# Fitting a nanobody to a *Mycolicibacterium* tail protein

The target is a putative tail protein from *Mycolicibacterium* sp., and the sequence here may be only one domain of it. Every structure and every binding outcome below is computed; none has been measured in a laboratory.

Target sequence: MMTFKKDPGEKLDYAFDWDDDTQGPYLESGETISASAWVVPSGITEVSASYTDTITKIWLSGGTEGTSYELENTITTSEGRIVVRSFIVVVEER

The site is built mostly from strands, with some loop residues around them. It mixes greasy side chains (F4, F16, F87, I88, and W18 and M2 from loops) with charged ones: D13, D17 and D20 are acidic, while K5, K11 and R85 are basic. A binder here has to satisfy both kinds of neighbor.

The binder is a nanobody, a single antibody domain that makes contact mainly through three loops, CDR1 to CDR3. Residues are numbered sequentially along each chain.

Starting binder sequence: QVQLQESGGGLVQPGGSLRLSCAASGDTSKINLVGWYRQAPGHQRELVAVKDNRGLYSYTESVKGRFTISRDNARKMVYLQMNSLKPEDTAVYYCNADNSDYYDDDDDDYDYWGQGTQVTVSS

The two are predicted to dock like this:
């Protein structure tokens, strides 16, 4: 599970490329994203979210220094598959 | 241990392009997150771009659409393609490699840095 670091005053977007093949893509050839949902914990704010055929994005703001937030993204694909990915944002001064 | 060495910096005119390279050596098997940071004189070091092994990435707002981070794990290389360079991009650029695994958050946090490469965008 990957950890990103964020300053409390920053607004940053985070993206999943579901077709990235570094460790094998989550999407099969020609498979696209048909829906995307995020679970955002209390204390950090989802400013917006969007997706393309292969990429999901979330724009986050806020958070409390010294606190970790687990973000969970669930997609439904054009093949009807449900796939979930998560990452952790650690809010700290950099 | 891991050592990082940046290259590709230099002097460039506004609107120009540079490609930074970062060569990693040593035991890179635990490195999951790679990134580029920059620091201008009199400023704090700031994130430019970060990417993991599974397609997760982030860019600071001022470089979106202009800079691209990439990695080649087989060659142990990290790259930053910088296009449409502006004077405010002038800084020393540092390659970073980090073990961002949530389960390994103890005192062996692998936060490795290169020595930096200077990028100067001058009109």
């Amino acid at each position: 599970m990957m950890t990103f670091k964020k300053d409390p005053g920053e607004k940053l977007d985070y993206a999943f490329d579901w077709d990235d093949d570094t460790q094998g893509p989550y999407l099969e050839s020609g498979e696209t994203i048909s829906a995307s949902a995020w679970v955002v914990p209390s204390g950090i704010t989802e400013v917006s979210a969007s997706y393309t055929d292969t990429i999901t994005k979330i724009w986050l703001s806020g958070g409390t220094e010294g606190t970790s937030y687990e973000l969970e993204n669930t997609i439904t694909t054009s093949e009807g598959r449900i796939v979930v990915r998560s990452f952790i944002v650690v809010v700290e001064e950099r | 241990q891991v050592q990082l060495q940046e290259s590709g910096g230099g002097l460039v005119q506004p609107g120009g392009s540079l490609r930074l390279s970062c060569a990693a050596s040593g035991d890179t098997s635990k490195i999951n997150l790679v990134g580029w940071y920059r620091q201008a004189p009199g400023h704090q070091r700031e994130l430019v771009a970060v990417k993991d092994n599974r397609g997760l990435y982030s860019y600071t707002e001022s470089v979106k659409g202009r800079f691209t981070i990439s990695r080649d794990n087989a060659r142990k290389m990290v790259y930053l393609q910088m296009n449409s360079l502006k004077p405010e991009d002038t800084a020393v650029y540092y390659c970073n490699a980090d073990n961002s695994d949530y389960y390994d958050d103890d005192d062996d946090d692998y936060d490795y840095w290169g020595q930096g490469t200077q990028v100067t965008v001058s009109s």

In the starting model, CDR2 does most of the work. L56 sits among the target's F4, F16 and F87, K51 forms a salt bridge with D20, and G55 and Y57 hydrogen-bond through their backbones to D17 and A15. Each trial below changes one or two binder residues in the current lead, meaning the best design so far. At the outset, that is the starting design.

## Y57S

For binding to the target, is the Y57S variant an upgrade or a downgrade? A downgrade, and a large one by prediction, so the current lead stays. Y57, in CDR2, pairs with the target's A15 backbone to backbone and also rests its ring against A15. With serine there, the model can't place the residue with confidence, so its new contacts are unknown. A likely reason for the drop is size: serine is too small to replace the ring's contact surface.

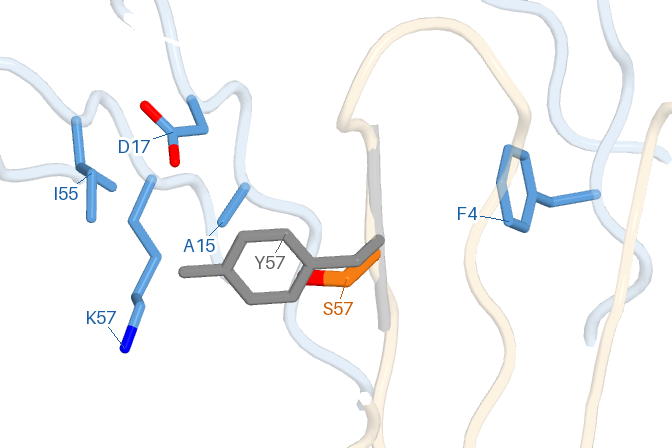
Close-up of Y57S, with the old side chain in gray, the new one in orange, and target residues F4, A15, D17, I55 and K57 in blue. In every panel, a dashed line is a polar contact in that particular model; only those that persist from model to model count as bonds in the text.

## L33D/S100A

Does the L33D/S100A variant show enhanced affinity over the current lead? No, the predicted affinity is comparable, and the lead is unchanged. In CDR1, L33 touches the target's F4, while D33 touches M2 instead. In CDR3, S100 only grazes M2, and A100 has no lasting contact. Elsewhere, the binder's D52 gains a salt bridge with R85 and L56 reaches M2. These gains may offset what L33 gave up, but the pair can't show what either mutation does alone.

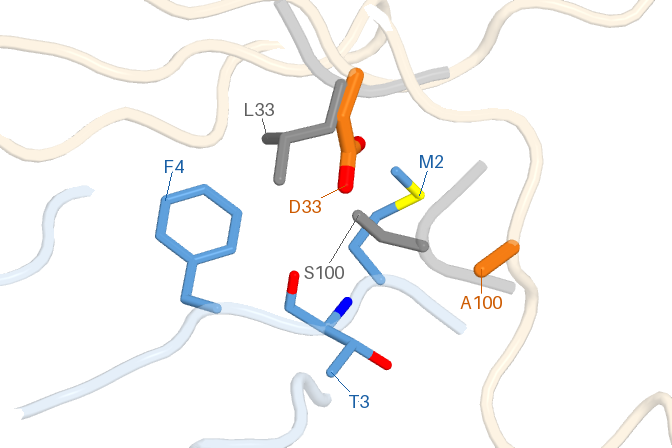
Close-up of L33D/S100A near target residues M2, T3 and F4.

## D52R/S58M

Is there any binding benefit from D52R/S58M? None; it's a serious liability in the predictions, and the lead stands. Both positions are in CDR2. D52 lies against the target's M2, while the side chain of S58 hydrogen-bonds to the backbone of D13 and touches Y14. Neither replacement is placed reliably. Methionine can't make a hydrogen bond like serine's, which may be part of the problem, though the trial doesn't separate the two mutations.

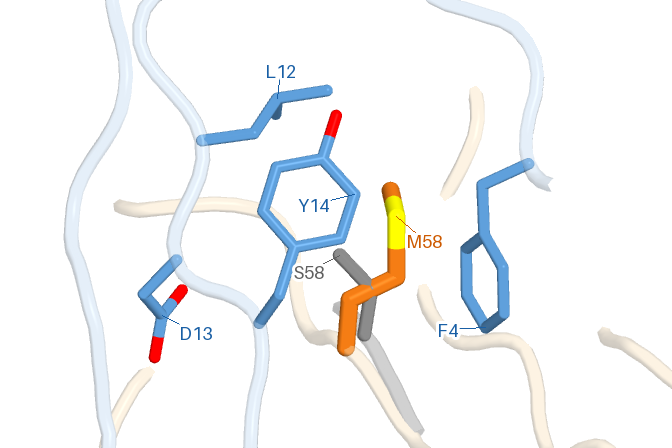
Close-up of S58M near target residues F4, L12, D13 and Y14.

## V50I

What does V50I do to the interaction with the target? Nothing notable; the interaction is predicted to hold at about the same strength, and V50 stays in the lead. This CDR2 residue touches the target's F4, and isoleucine touches it too. The two side chains are both nonpolar and differ by a single carbon, which probably explains why so little changes.

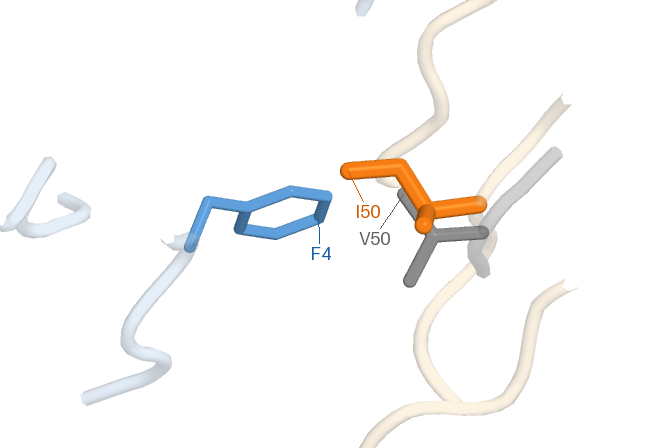
Close-up of V50I against target residue F4.

## G55R/D98G

Suppose you are working through a panel of designs: does G55R/D98G make the binder stick better to the target? No, it makes predicted binding far worse, and the lead is kept. G55, in CDR2, pairs backbone to backbone with the target's D17. D98, in CDR3, just meets K5. The model is unsure of both new residues, so the contacts don't explain the result. Arginine's charge might look attractive near acidic D17 and D20, but no such benefit appears here.

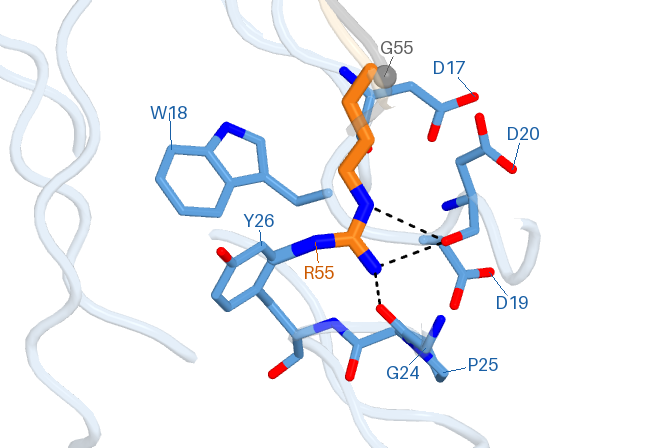
Close-up of G55R near target residues D17, W18, D19, D20, G24, P25 and Y26.

## K51E/S100F

For binding to the target, is the K51E/S100F variant an upgrade or a downgrade? A steep downgrade, according to the model, so neither mutation is carried forward. K51, in CDR2, forms a salt bridge with the target's D20. Glutamate reverses that charge and would probably repel D20. S100, in CDR3, makes only slight contact with M2, and phenylalanine is much bulkier. Neither new residue has a trustworthy position, and the blame can't be divided between them.

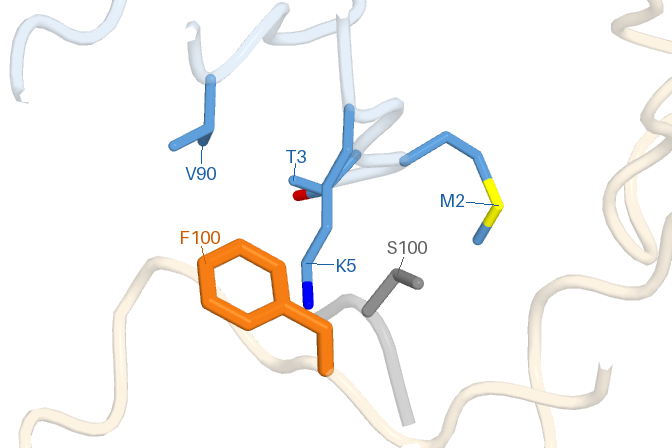
Close-up of S100F near target residues M2, T3, K5 and V90.

## S100G

Does the S100G variant show enhanced affinity over the current lead? Yes, it is predicted to be enhanced, and S100G becomes part of the new lead. S100 makes only slight contact with the target's M2. G100 instead forms hydrogen bonds to T3 through its backbone, including one backbone to backbone. Other binder residues gain too: the side chain of Q44 bonds to the backbone of R94, R54 bonds to Q23, and L56 touches M2. Having no side chain, glycine probably lets the CDR3 backbone come closer to T3.

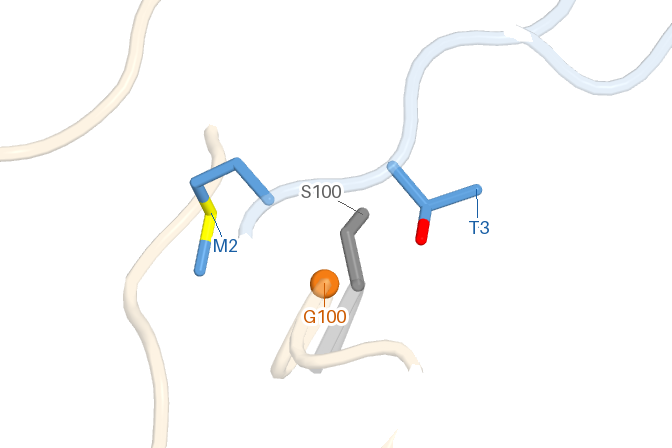
Close-up of S100G near target residues M2 and T3.

## Y102K

Is there any binding benefit from Y102K? None; it's a predicted liability, and Y102 remains in the lead. In the lead, this CDR3 tyrosine pairs backbone to backbone with the target's M1 and lies against S68 and I88. K102 keeps only the contact with I88. The binder's S58 also loses its contact with F4. Lysine is charged and has no aromatic ring, so it is probably a poorer partner for greasy I88.

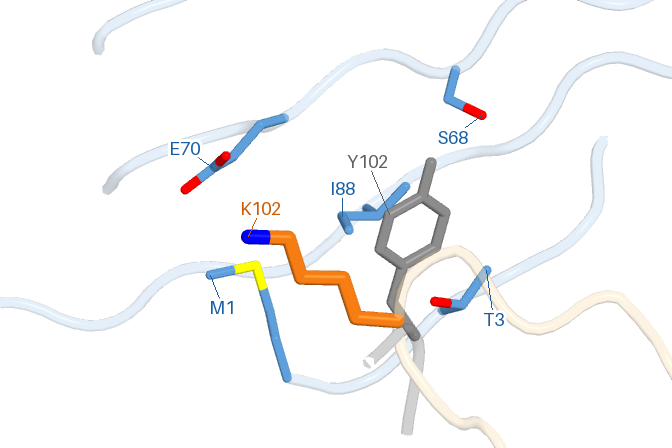
Close-up of Y102K near target residues M1, T3, S68, E70 and I88.

## G100F

What does G100F do to the interaction with the target? It loosens it, by prediction, so the lead keeps its glycine. F100 gains contact with T3, K5 and V90 but loses both of glycine's hydrogen bonds to T3. The binder's D98 picks up a salt bridge with K5, yet Q44 lets go of R94, E61 leaves W59, and Y102 loses its backbone pairing with M1. The likely reason is bulk: a large ring sits where the lead has no side chain at all.

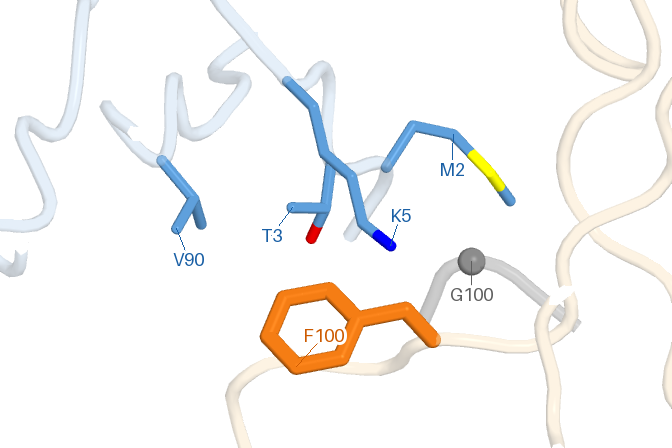
Close-up of G100F near target residues M2, T3, K5 and V90.

## G55R/L56I

Back to the panel: does G55R/L56I make the binder stick better to the target? No, binding is predicted to be far worse, and the lead doesn't change. These CDR2 neighbors have different jobs. G55 pairs with the backbone of the target's D17, while L56 fills space among M2, F4, F16 and F87. The model settles on no dependable position for either replacement, so the contacts offer no explanation, and the two effects remain tangled.

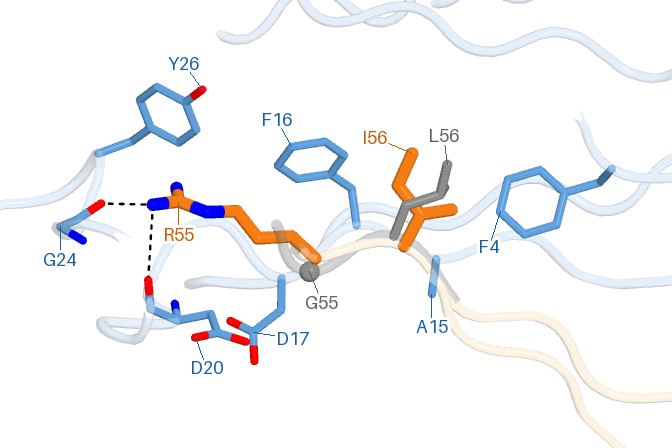
Close-up of G55R/L56I near target residues F4, A15, F16, D17, D20, G24 and Y26.

## L56Y

For binding to the target, is the L56Y variant an upgrade or a downgrade? A downgrade in the predictions, so L56 stays. Tyrosine still touches the target's F4, F16 and F87, and its side chain gains a hydrogen bond to the backbone of S86, but it loses M2. Around it, Y59 gains a bond to D13 and E61 a salt bridge with K11, while N32, N53 and R54 lose contacts with M2, Q23 and R85. Tyrosine's polar hydroxyl is perhaps less at home than leucine in this greasy pocket.

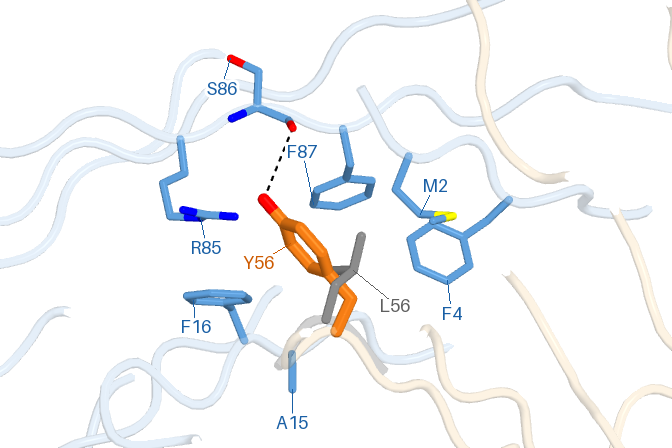
Close-up of L56Y near target residues M2, F4, A15, F16, R85, S86 and F87.

## N32F/N53S

Does the N32F/N53S variant show enhanced affinity over the current lead? No, the predicted affinity is diminished, and both asparagines stay. In CDR1, F32 touches the target's M2, just as N32 does. In CDR2, N53 rests against T22 and Q23, whereas S53 only skims them and M2. R54 trades its bond with Q23 for one to the backbone of S86. Serine is smaller than asparagine, which probably accounts for the thinner contact at 53, but the overall loss can't be assigned to one mutation.

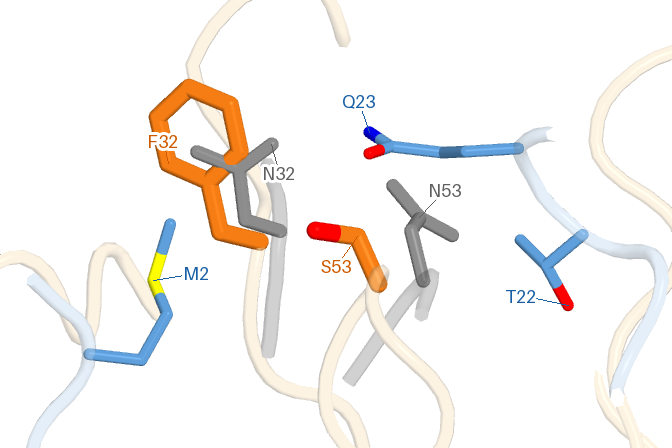
Close-up of N32F/N53S near target residues M2, T22 and Q23.

## G55M/L56M

Is there any binding benefit from G55M/L56M? Yes, a large predicted benefit, and both methionines enter the new lead. M55 keeps glycine's backbone pairing with the target's D17 and adds contact with F16, D17 and W18. M56 still touches F4, F16 and F87, though not M2. L47 now meets L12, and Y59 pairs with the backbone of D13, while R54 loses its bond to Q23. M55 probably helps by offering F16 and W18 a nonpolar side chain where glycine has none, but the pair shares the credit.

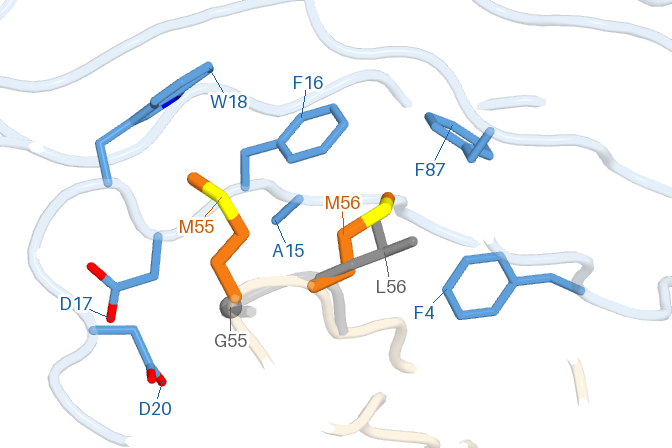
Close-up of G55M/L56M near target residues F4, A15, F16, D17, W18, D20 and F87.

## S58R/D98Y

What does S58R/D98Y do to the interaction with the target? It loosens it severely in the model, so the lead is untouched. R58 touches L12, D13 and Y14 but loses serine's hydrogen bond to the backbone of D13. Y98 merely brushes K5, where D98 had a salt bridge; tyrosine has no negative charge to offer. The binder's Y59 also loses its hydrogen bonds with D13. New contacts from R54 and M55 to Y26 don't make up for this, and the two mutations can't be told apart.

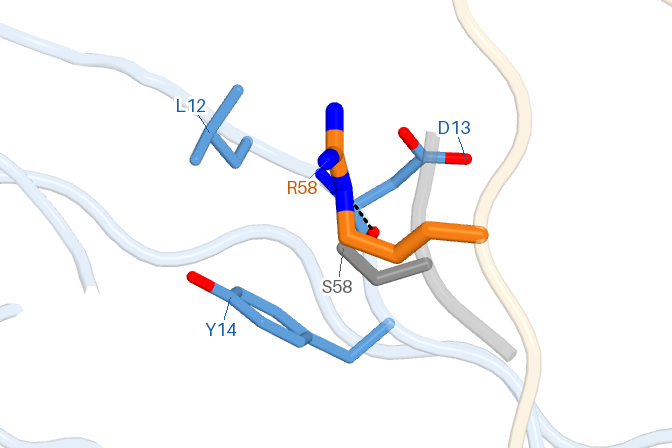
Close-up of S58R near target residues L12, D13 and Y14.

## N53L/D98E

Another from the panel: does N53L/D98E make the binder stick better to the target? No, it is predicted to bind worse, and the lead remains. E98 preserves the salt bridge with the target's K5, as its matching charge would suggest. L53 loses the backbone hydrogen bond to Q23 and only skims T22 and Q23. Nonpolar leucine is probably a weak match for those polar neighbors, although a subtler cost from D98E can't be excluded.

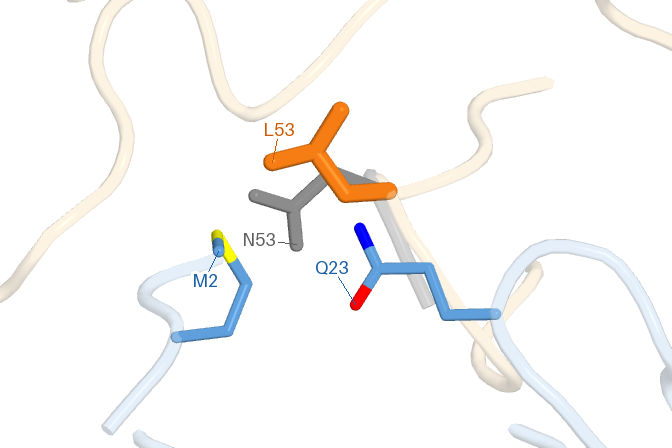
Close-up of N53L near target residues M2 and Q23.

## M56I/Y103D

For binding to the target, is the M56I/Y103D variant an upgrade or a downgrade? A downgrade, and a large one in the predictions, so neither mutation is adopted. The contacts don't explain it. I56 touches the same F4, F16 and F87 as methionine, and in CDR3 the side chain of D103 even gains a hydrogen bond to the backbone of M1, which Y103 only grazes. A list of contacts says which residues meet, not how well they fit.

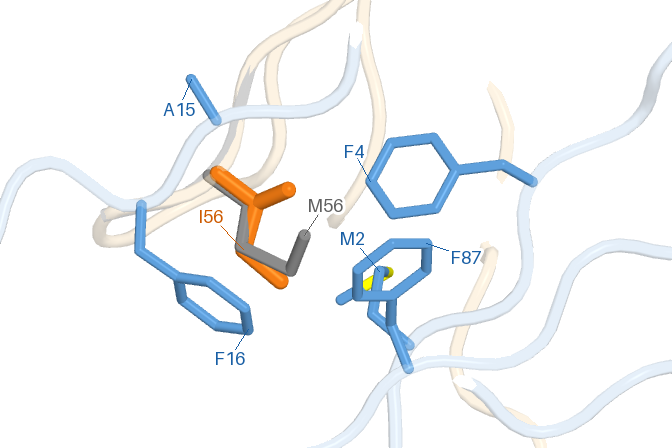
Close-up of M56I near target residues M2, F4, A15, F16 and F87.

## M55F/S58K

Does the M55F/S58K variant show enhanced affinity over the current lead? No, the predicted affinity is greatly diminished, and the lead holds. M55 lies against the target's F16, D17 and W18, and S58 bonds to the backbone of D13. Neither replacement has a position worth interpreting. Phenylalanine is nonpolar, as methionine is, so greasiness alone evidently doesn't secure a good result, but S58K may be responsible for some or all of the loss.

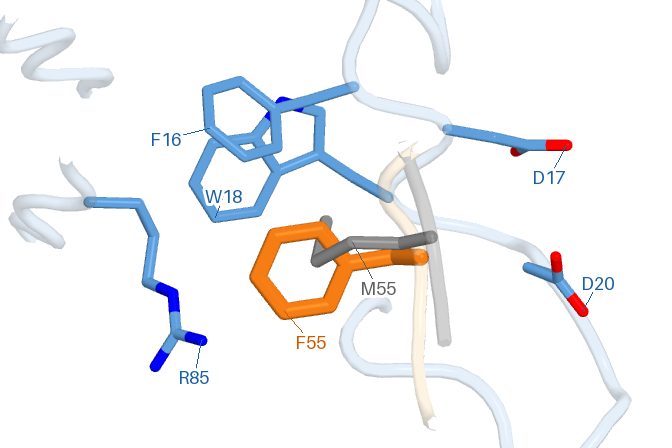
Close-up of M55F near target residues F16, D17, W18, D20 and R85.

## M56L

Is there any binding benefit from M56L? None; it's a major liability by prediction, and M56 stays. This mutation restores the original leucine beside M55. L56 touches F4, F16 and F87 and regains M2, while N32, Y57 and S58 also gain contacts. Against that, Y59 loses its backbone pairing with D13, and E61 its salt bridge with K11. Losing that charge pair may contribute, but the contacts don't fully account for so large a drop.

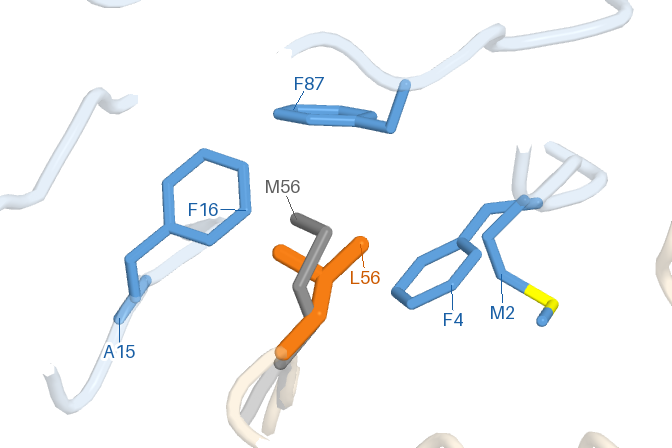
Close-up of M56L near target residues M2, F4, A15, F16 and F87.

## The design that comes out on top

The overall best is the starting nanobody with S100G/G55M/L56M, predicted to bind far better than the start.

Final binder sequence: QVQLQESGGGLVQPGGSLRLSCAASGDTSKINLVGWYRQAPGHQRELVAVKDNRMMYSYTESVKGRFTISRDNARKMVYLQMNSLKPEDTAVYYCNADNGDYYDDDDDDYDYWGQGTQVTVSS

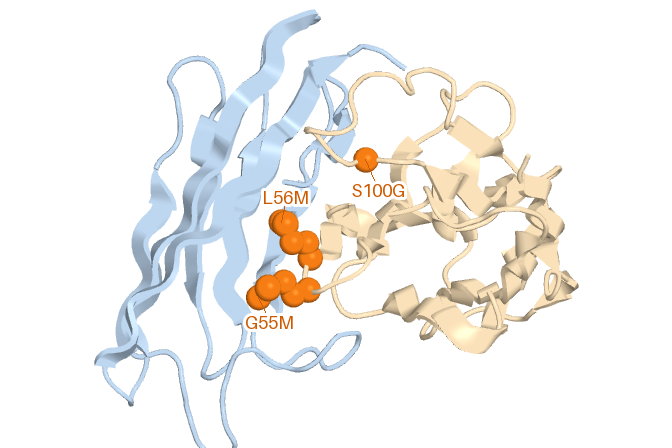
The whole final complex, with the target in pale blue, the binder in pale orange, and the side chains that differ from the start as orange spheres.

## What this target wants from a binder

CDR2 carries the interface. At 56, the predictions favor a nonpolar side chain among the target's F4, F16 and F87, and methionine in particular. Beside M55, going back to leucine costs a great deal. Tyrosine is worse than leucine in the earlier background, and isoleucine appears only in poor pairs. At 55, methionine is favored together with M56; its value alone is untested. Arginine at 55 fails in two pairs and phenylalanine in one, so none of those failures belongs to 55 for certain.

Y57 needs its large aromatic ring against A15. S58 is best left small and able to hydrogen-bond to the backbone of D13: methionine, arginine and lysine all accompany large losses, though always with a second mutation. N53 suits polar T22 and Q23, and both serine and leucine appear in weaker pairs. V50 tolerates isoleucine beside F4.

In CDR3, position 100 favors glycine, whose backbone reaches T3, and phenylalanine there is a clear step down. Y102 should stay aromatic rather than become lysine. An acidic residue at 98 can pair with K5, and a positive one at 51 can pair with D20. Swaps that remove or reverse those charges appear only in losing pairs, so that advice is sensible but not isolated.

The broader caution is that contacts alone are an incomplete guide. Some variants keep or even gain them and are still predicted to bind much worse.